User: A proline sits within a helix of the Shewanella protein-export chaperone SecB, flanked by aromatic residues. That site is the target for a 76-residue minibinder.

Target sequence: MKIQIVESEVLSLNVSRIPLEQLIEEKDKFKFSFTPEFEESKTKGYYITFSARIPHRNGVVYETEYRSEFKTNDEITEEFKNSKFMFINSPAIAYPFFRAFVANMMLVSGHEPMMLPTVNFVQLFERKGNYHEEELE

Starting binder: GISLEVEEADDDGNELEIELTLEDGDKEEEDEFYDLVFAILDRNVPRIKRAILEPDPDDDDDDDDEDHVLYVTLRQ

Co-folded model of the target and the binder:
Amino acid sequence: MKIQIVESEVLSLNVSRIPLEQLIEEKDKFKFSFTPEFEESKTKGYYITFSARIPHRNGVVYETEYRSEFKTNDEITEEFKNSKFMFINSPAIAYPFFRAFVANMMLVSGHEPMMLPTVNFVQLFERKGNYHEEELE
Amino acid sequence: GISLEVEEADDDGNELEIELTLEDGDKEEEDEFYDLVFAILDRNVPRIKRAILEPDPDDDDDDDDEDHVLYVTLRQ
């Protein structure tokens, strides 16, 4: 099985101001999750959707859903949908695009870009999760 | 082990192709491979025309020699 990223799109984006007390609590924290998504009509395509909440030191928080589309060279089976392709290979390709989107989104919305941390999805999978929380740098 | 190959992908030199391969890797080499996958993609995101990753990190009895290959096509 070969997988290829096709394109990505922003499903939702919210930027809002938060009270100073809340900023202090959330400061230097980044939370994201990702979810494989499938359509019955697509036998050789699927999605990885990142969902993240990203506080910024300028007193705003970004909340976003960012979807990356993948294509396969063979038909998707139920085994494939629950495979490491969904939890390692696919997010490993898509996350750099999401990281770049976040930095660019912050810049064009008037804030200094924050670089999301590096992620090794093999190590993340060994912790048995598609959820990640890191300190922002 | 891990190997890296870079070559021009077309006659006009407008594209580069990067191939990162892991053959017969153990767990530590698999971790290193995915760190390199991230580094290659992250450094080149504005230029990535195509990114393909094959296969199969979960098949513990896979003796086929194409266990992990990243193909990236970059615009120059």
């Amino acid at each position: 099985m070969k997988i290829q990223i096709v394109e990505s799109e922003v499903l939702s984006l919210n930027v809002s101001r938060i009270p100073l007390e809340q900023l202090i609590e959330e400061k230097d924290k980044f939370k994201f999750s990702f979810t494989p998504e499938f359509e019955e009509s697509k036998t050789k395509g699927y999605y990885i959707t990142f969902s993240a909440r990203i506080p910024h030191r300028n007193g705003v928080v970004y909340e976003t859903e960012y979807r990356s589309e993948f294509k396969t060279n063979d038909e998707i089976t139920e085994e494939f949908k629950n495979s490491k392709f969904m939890f390692i290979n696919s997010p490993a390709i898509a996350y750099p695009f999401f990281r770049a989107f976040v930095a660019n989104m912050m810049l064009v919305s008037g804030h200094e870009p924050m670089m999301l941390p590096t992620v090794n999805f093999v190590q993340l999978f060994e912790r048995k999760g598609n959820y990640h929380e890191e300190e922002l740098e | 082990g891990i190997s890296l190959e870079v070559e021009e992908a077309d006659d006009d030199g407008n594209e580069l192709e990067i191939e990162l391969t892991l053959e017969d890797g153990d767990k530590e080499e698999e971790d290193e491979f995915y760190d390199l996958v991230f580094a290659i993609l992250d450094r080149n995101v504005p230029r990535i025309k195509r990114a393909i990753l094959e296969p199969d990190p979960d098949d513990d009895d896979d003796d086929d020699d194409e266990d992990h290959v990243l193909y990236v096509t970059l615009r120059q």

How do they meet?

Expert: All structures and binding outcomes here are computed predictions, not measurements. That proline, target Pro96, lies against Phe38, Leu41 and Val45 of the binder's first helix. On the same helix, Asp42 forms a salt bridge with target Arg99. The binder's third strand runs alongside the target's N-terminal strand.

User: In the first trial, is binding stronger or weaker with Phe38→Asp + Ala51→Val?

Expert: Weaker, by prediction. Binder Phe38 rests against target Tyr95, Pro96, Arg99 and Thr118, while Ala51, on the third strand, only grazes the target. The variant has no reliable placement. Trading an aromatic ring for a short, charged side chain may empty that patch, but this trial cannot separate the mutations. The starting design remains the current lead.

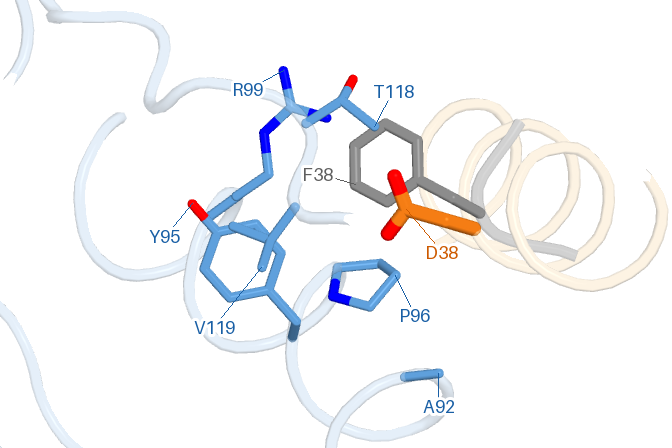
Phe38→Asp, with the old side chain gray, the new one orange, and target residues including Tyr95, Pro96 and Arg99 blue. Here and below, any dashes link polar atoms that lie close in one sampled model; the text goes by what most predictions agree on, which may be fewer bonds.

User: Would Ala51→Asp + Asp56→Thr be worth keeping?

Expert: No, predicted binding declines. Binder Ala51 lies near target Ile3, Ile5 and Ile93, and loop residue Asp56 has no lasting contact. The variant's position is uncertain, but a carboxylate among isoleucines could be costly, since it sheds water without gaining a partner.

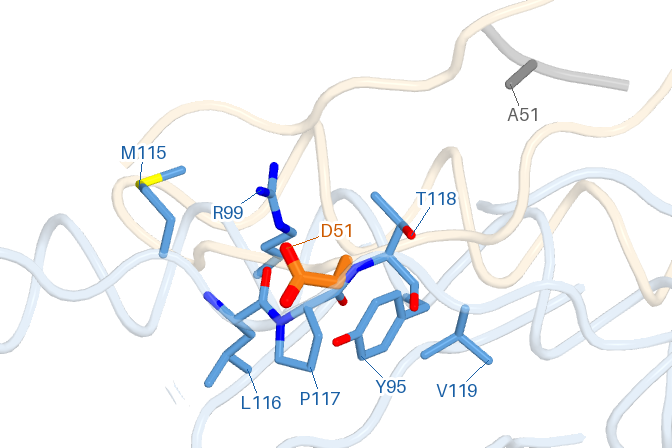
Ala51→Asp overlaid on the earlier pose, with target Tyr95, Arg99 and Met115 through Val119.

User: Describe the effect of Leu41→Thr + Ile52→Tyr.

Expert: Decline, as modelled. Binder Leu41 covers target Ile93 and Pro96, and binder Ile52 leans on target Gln4. No dependable complex emerges afterward. The shorter, more polar threonine may cover the hydrophobic surface poorly, though the tyrosine could also contribute.

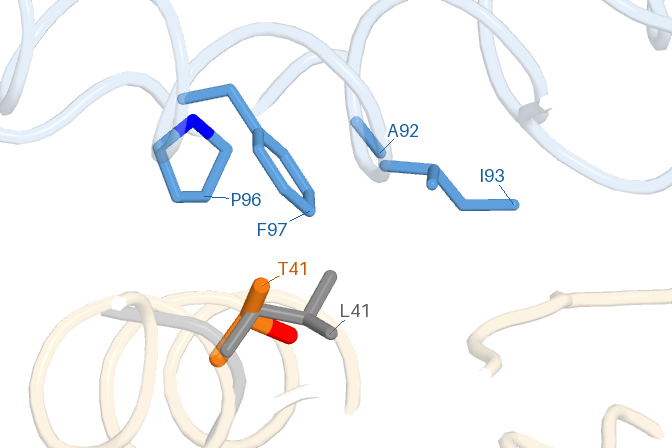
Leu41→Thr beside target Ala92, Ile93, Pro96 and Phe97.

User: Stronger or weaker with Tyr34→Arg + Phe38→Asn?

Expert: Predicted binding is weaker. Binder Tyr34 sits against target Ile88, Ala92 and Val122, one helical turn from binder Phe38. The new contacts are unresolved, but replacing both rings with polar side chains plausibly removes much of the helix's nonpolar packing.

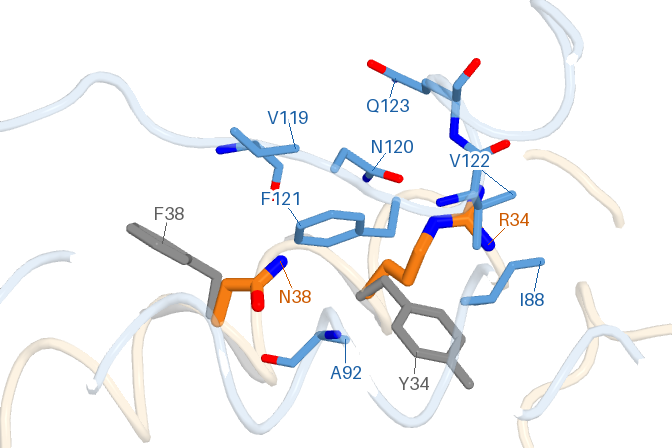
Tyr34→Arg + Phe38→Asn overlaid on the earlier pose, with target Ile88, Ala92, Asn120 and Val122.

User: Is Asp58→Asn worth adopting?

Expert: Not especially; computed binding barely changes. In this binder loop, aspartate has no stable partner, whereas asparagine touches target Lys84, and binder Asp56 now meets target Phe85. These contacts apparently add little, so the starting design stays.

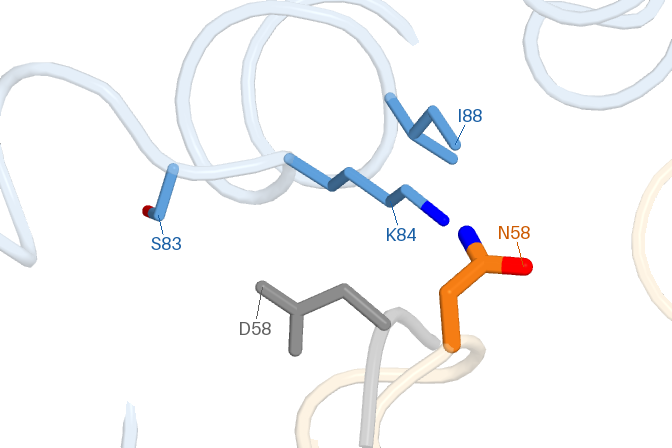
Asp58→Asn near target Ser83, Lys84 and Ile88.

User: What is the verdict on Phe38→Tyr + Ala51→Glu?

Expert: Decline is the prediction. The variant cannot be placed with confidence. It adds a hydroxyl to the ring lying on target Pro96 and a charge near target Ile5 and Ile93. Either could be hard to bury.

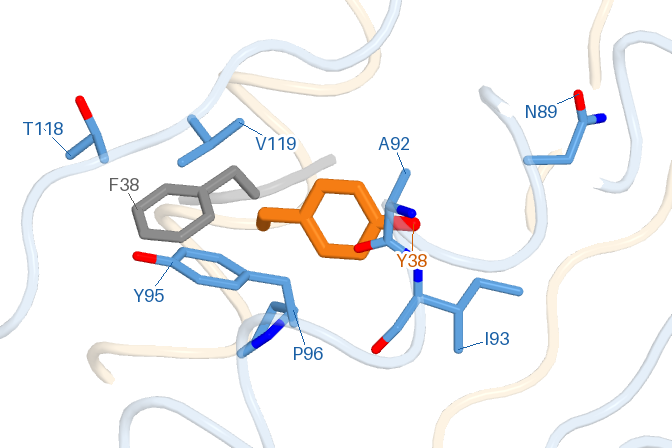
Phe38→Tyr overlaid on the earlier pose, with target Ile93, Tyr95, Pro96 and Thr118.

User: Does Asp31→Ala make binding stronger or weaker?

Expert: Stronger, in the model. Asp31, on the binder helix, makes a backbone hydrogen bond with target Asn120 but sits near the like charge of target Glu126. Alanine keeps the bond and touches target Gln123. Relief of charge repulsion is a likely explanation. This variant becomes the current lead.

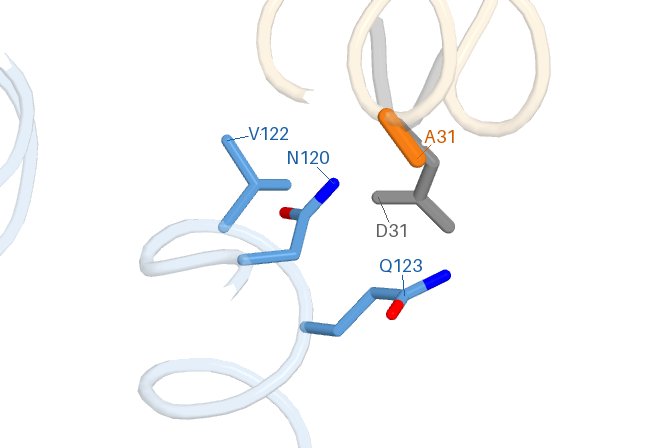
Asp31→Ala beside target Asn120, Val122 and Gln123.

User: Would adding Val37→Tyr pay off?

Expert: No, predicted binding falls sharply. Val37, on the binder helix, has no consistent target contact, and the variant has no trustworthy pose. Lost contacts do not explain this; perhaps the large ring interferes with how the helix seats.

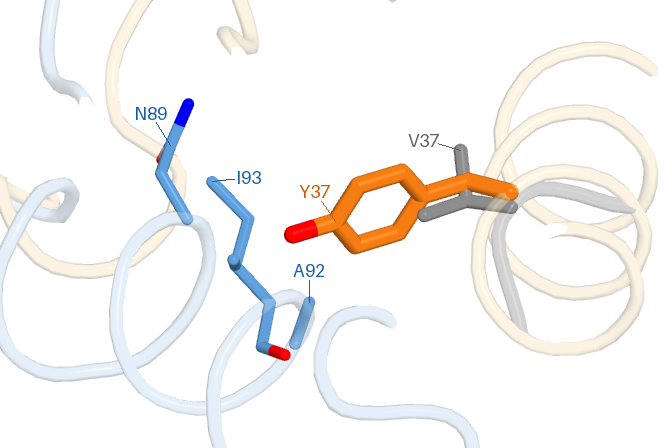
Val37→Tyr overlaid on the earlier pose, with target Asn89, Ala92 and Ile93.

User: Sum up Leu53→Glu.

Expert: Decline, and the predicted drop is large. Binder Leu53 pairs its backbone with target Ile3 and rests against target Asn89 and Ile93. Where glutamate would settle is unclear, but its charge probably suits this junction of strand and helix poorly.

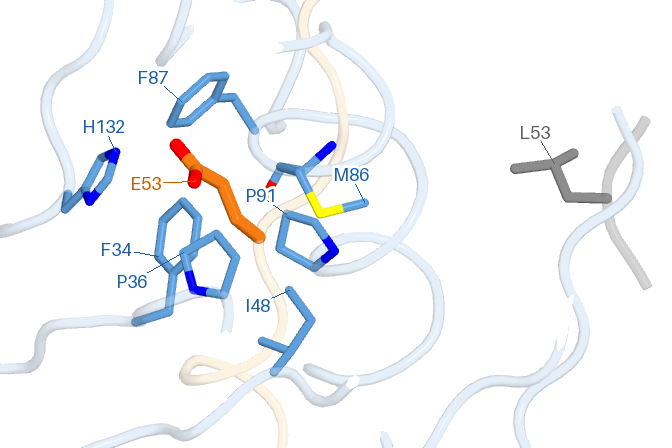
Leu53→Glu overlaid on the earlier pose, with target Phe34, Met86, Phe87 and Pro91.

User: Is Tyr34→Thr + Pro57→Phe stronger or weaker?

Expert: Far weaker, as computed. In the current lead, Tyr34 hydrogen-bonds to target Asn89 besides covering its nonpolar patch, and loop residue Pro57 touches target Phe85. The variant finds no convincing arrangement. Threonine may lack the necessary reach, while losing proline may loosen the loop.

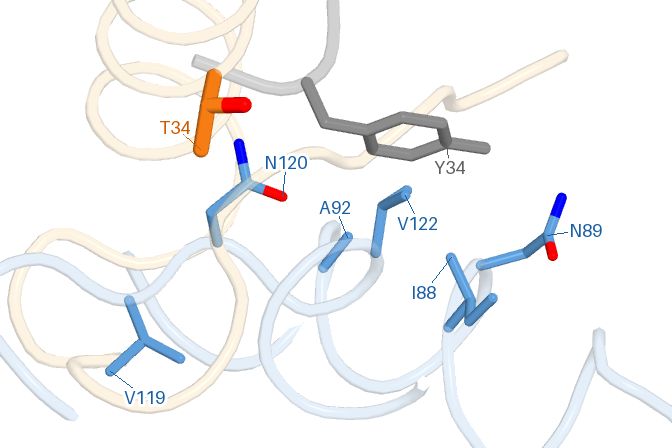
Tyr34→Thr overlaid on the earlier pose, with target Ile88, Asn89, Ala92 and Val122.

User: Would Ala51→Val alone be worth keeping?

Expert: Yes, predicted binding improves greatly. Where alanine only brushes target Ile5 and Ile93, valine nestles against both. Its branched, strand-favoring side chain probably fills a hydrophobic gap. Binder Leu53 also gains packing with target Ile3, and binder Ala31 shifts from target Gln123 to Val122. This suggests Phe38→Asp was the liability in the first trial. Val51 joins Ala31 in the current lead.

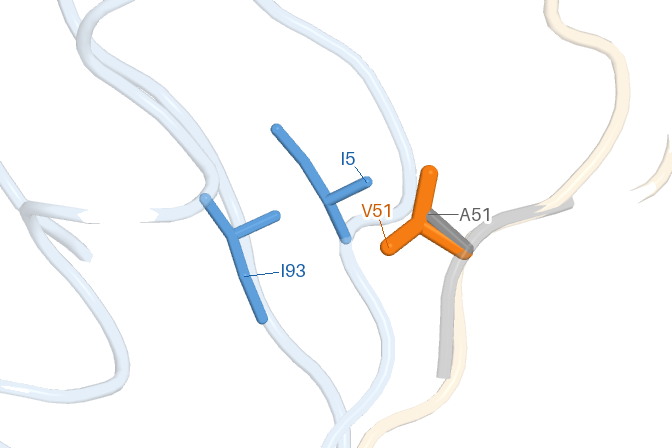
Ala51→Val with target Ile5 and Ile93.

User: What effect does Val45→Ile have?

Expert: None, to judge by the prediction. Either side chain on the binder helix meets target Pro96, Phe97 and Ala100, so the extra carbon finds no new partner. Val45 stays.

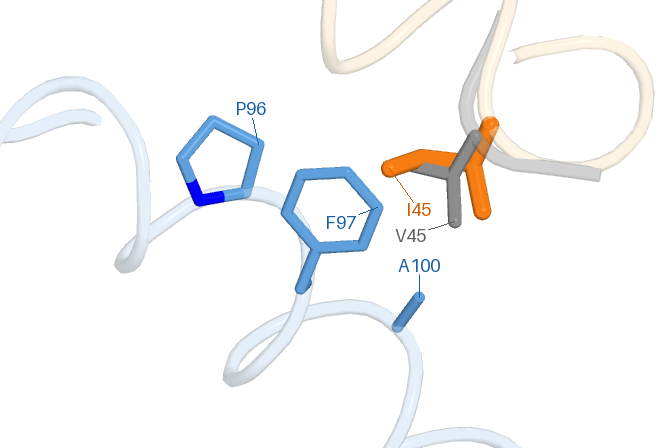
Val45→Ile beside target Pro96, Phe97 and Ala100.

User: Stronger or weaker for Asp10→Gly + Ile52→Thr?

Expert: Stronger, by prediction. Binder Ile52 simply leans on target Gln4, whereas threonine hydrogen-bonds to it and touches target Lys2. A small polar group seems suited to this face of the strand. Binder loop position 10 has no persistent contact either way, but its contribution cannot be excluded. Both mutations enter the current lead.

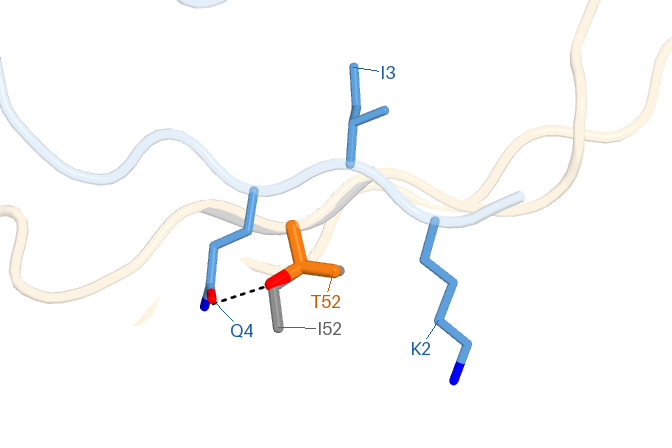
Ile52→Thr alongside target Lys2, Ile3 and Gln4.

User: Should Pro55→Glu + His68→Ala be adopted?

Expert: Yes, modelled binding improves. Binder Pro55 only skims target Met1 and Phe85. Glutamate pairs its backbone with Met1, lies against Phe85 and hydrogen-bonds to target Asn89. Proline lacks a backbone NH, so replacing it may let the strand pairing extend. On the binder's fourth strand, alanine gives up His68's faint contact with Asn89. Neither mutation is isolated, and both carry forward.

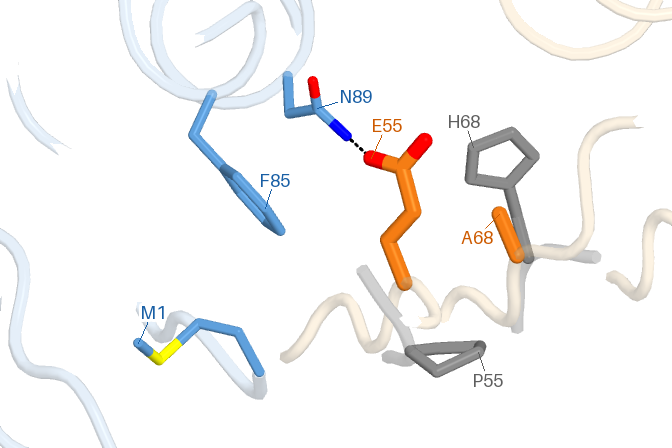
Pro55→Glu + His68→Ala with target Met1, Phe85 and Asn89.

User: What verdict fits Val37→Tyr + Ala68→Tyr?

Expert: Decline, predicted to be steep. Binder Val37 hardly reaches target Ala92, while Tyr37 contacts target Ile93 and Pro96 and hydrogen-bonds to the Ile93 backbone. Binder position 68, previously unengaged, bonds to target Asn89. However, binder Ala31 and Asp35 lose their hydrogen bonds to target Asn120, and binder Thr52 loses its bond to target Gln4. The added bulk may shift the binder, consistent with Val37→Tyr alone. Neither is kept.

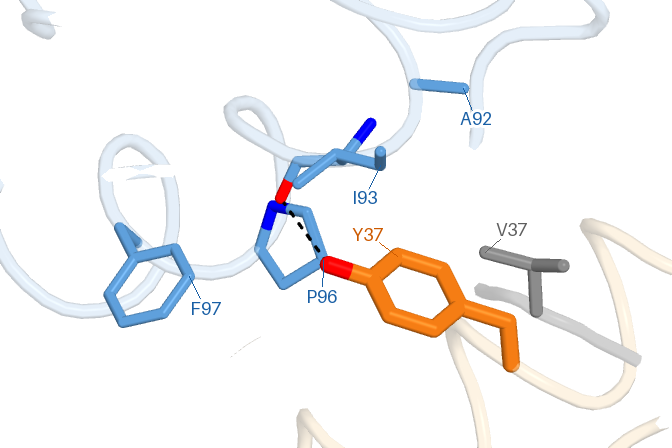
Val37→Tyr beside target Ala92, Ile93, Pro96 and Phe97.

User: On the current lead, is Val45→Ile stronger or weaker?

Expert: Weaker, in this prediction. Binder Val45 now touches target Pro96 and Ala100. Isoleucine also reaches target Phe97, but binder Thr52 loses contact with target Lys2. That exchange does not clearly explain the decline. Extra bulk helps in neither background, so valine stays.

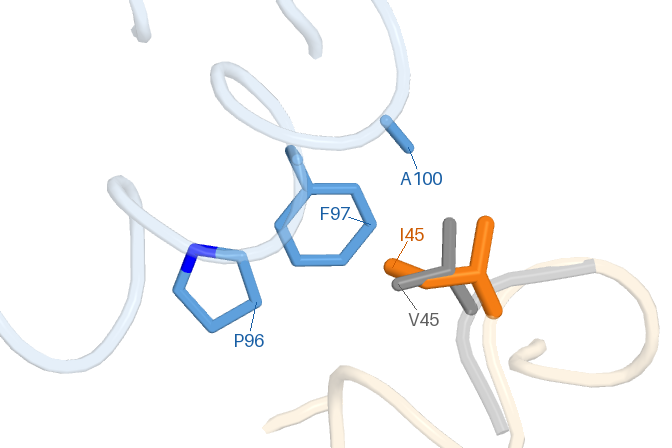
Val45→Ile with target Pro96, Phe97 and Ala100.

User: Would Tyr34→Val + Arg50→Asn be worth keeping?

Expert: No, binding is expected to decline. Valine retains contact with target Ile88 and Val122 but loses Ala92 and Asn89. Binder Glu30 also leaves Val122, and the helix's hydrogen bonds to target Asn120 disappear. On the binder strand, Asn50 hydrogen-bonds to target Gln4, where arginine only packed. Losing the ring may unsettle this end of the helix, though both mutations could matter.

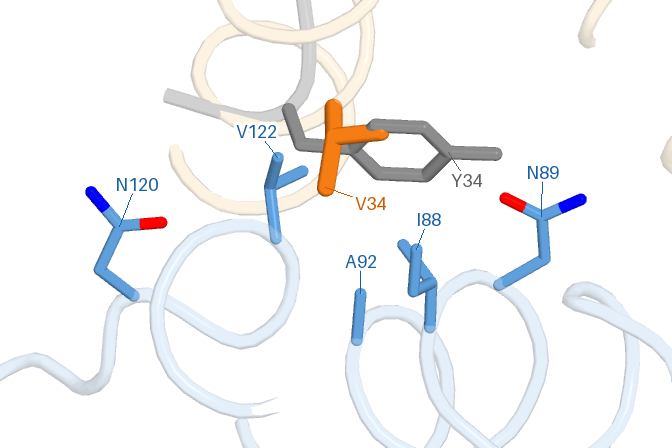
Tyr34→Val near target Ile88, Asn89, Ala92, Asn120 and Val122.

User: Which design comes out best overall?

Expert: The one carrying Asp10→Gly + Asp31→Ala + Ala51→Val + Ile52→Thr + Pro55→Glu + His68→Ala. Its predicted binding is far better than the starting design's, and its interface is modelled with confidence.

Final binder: GISLEVEEAGDDGNELEIELTLEDGDKEEEAEFYDLVFAILDRNVPRIKRVTLEEDPDDDDDDDDEDAVLYVTLRQ

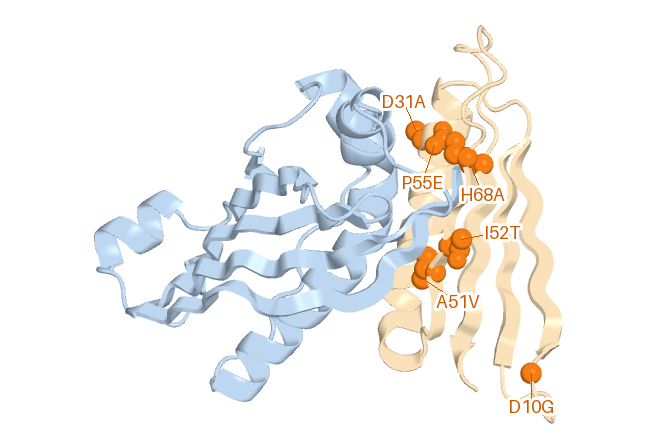
The final complex, with the target pale blue, the binder pale orange and side chains that differ from the start as orange spheres.

User: What does this target want from a binder?

Expert: The predictions favor a helix covering the hydrophobic surface around target Pro96, together with a strand paired to target Met1, Ile3 and Ile5.

On the binder helix, they favor aromatic Tyr34 and Phe38 and aliphatic Leu41, although that evidence comes from paired mutations. Valine suffices at 45, and alanine is preferred to aspartate at 31, near target Glu126. Binder Asp35 and Asp42 supply polar links to target Asn120 and Arg99, but neither is varied.

On the binder strand, they favor hydrophobic Val51 and Leu53, with Val51 reaching target Ile5 and Ile93. Polar Thr52 and a backbone free to pair at 55, as with glutamate, also appear useful, though each arrives with another mutation.

The predictions argue against negative charge at binder positions 31, 38, 51 and 53, smaller side chains at 34, and a bulky ring at 37, where new contacts may come at the expense of established hydrogen bonds.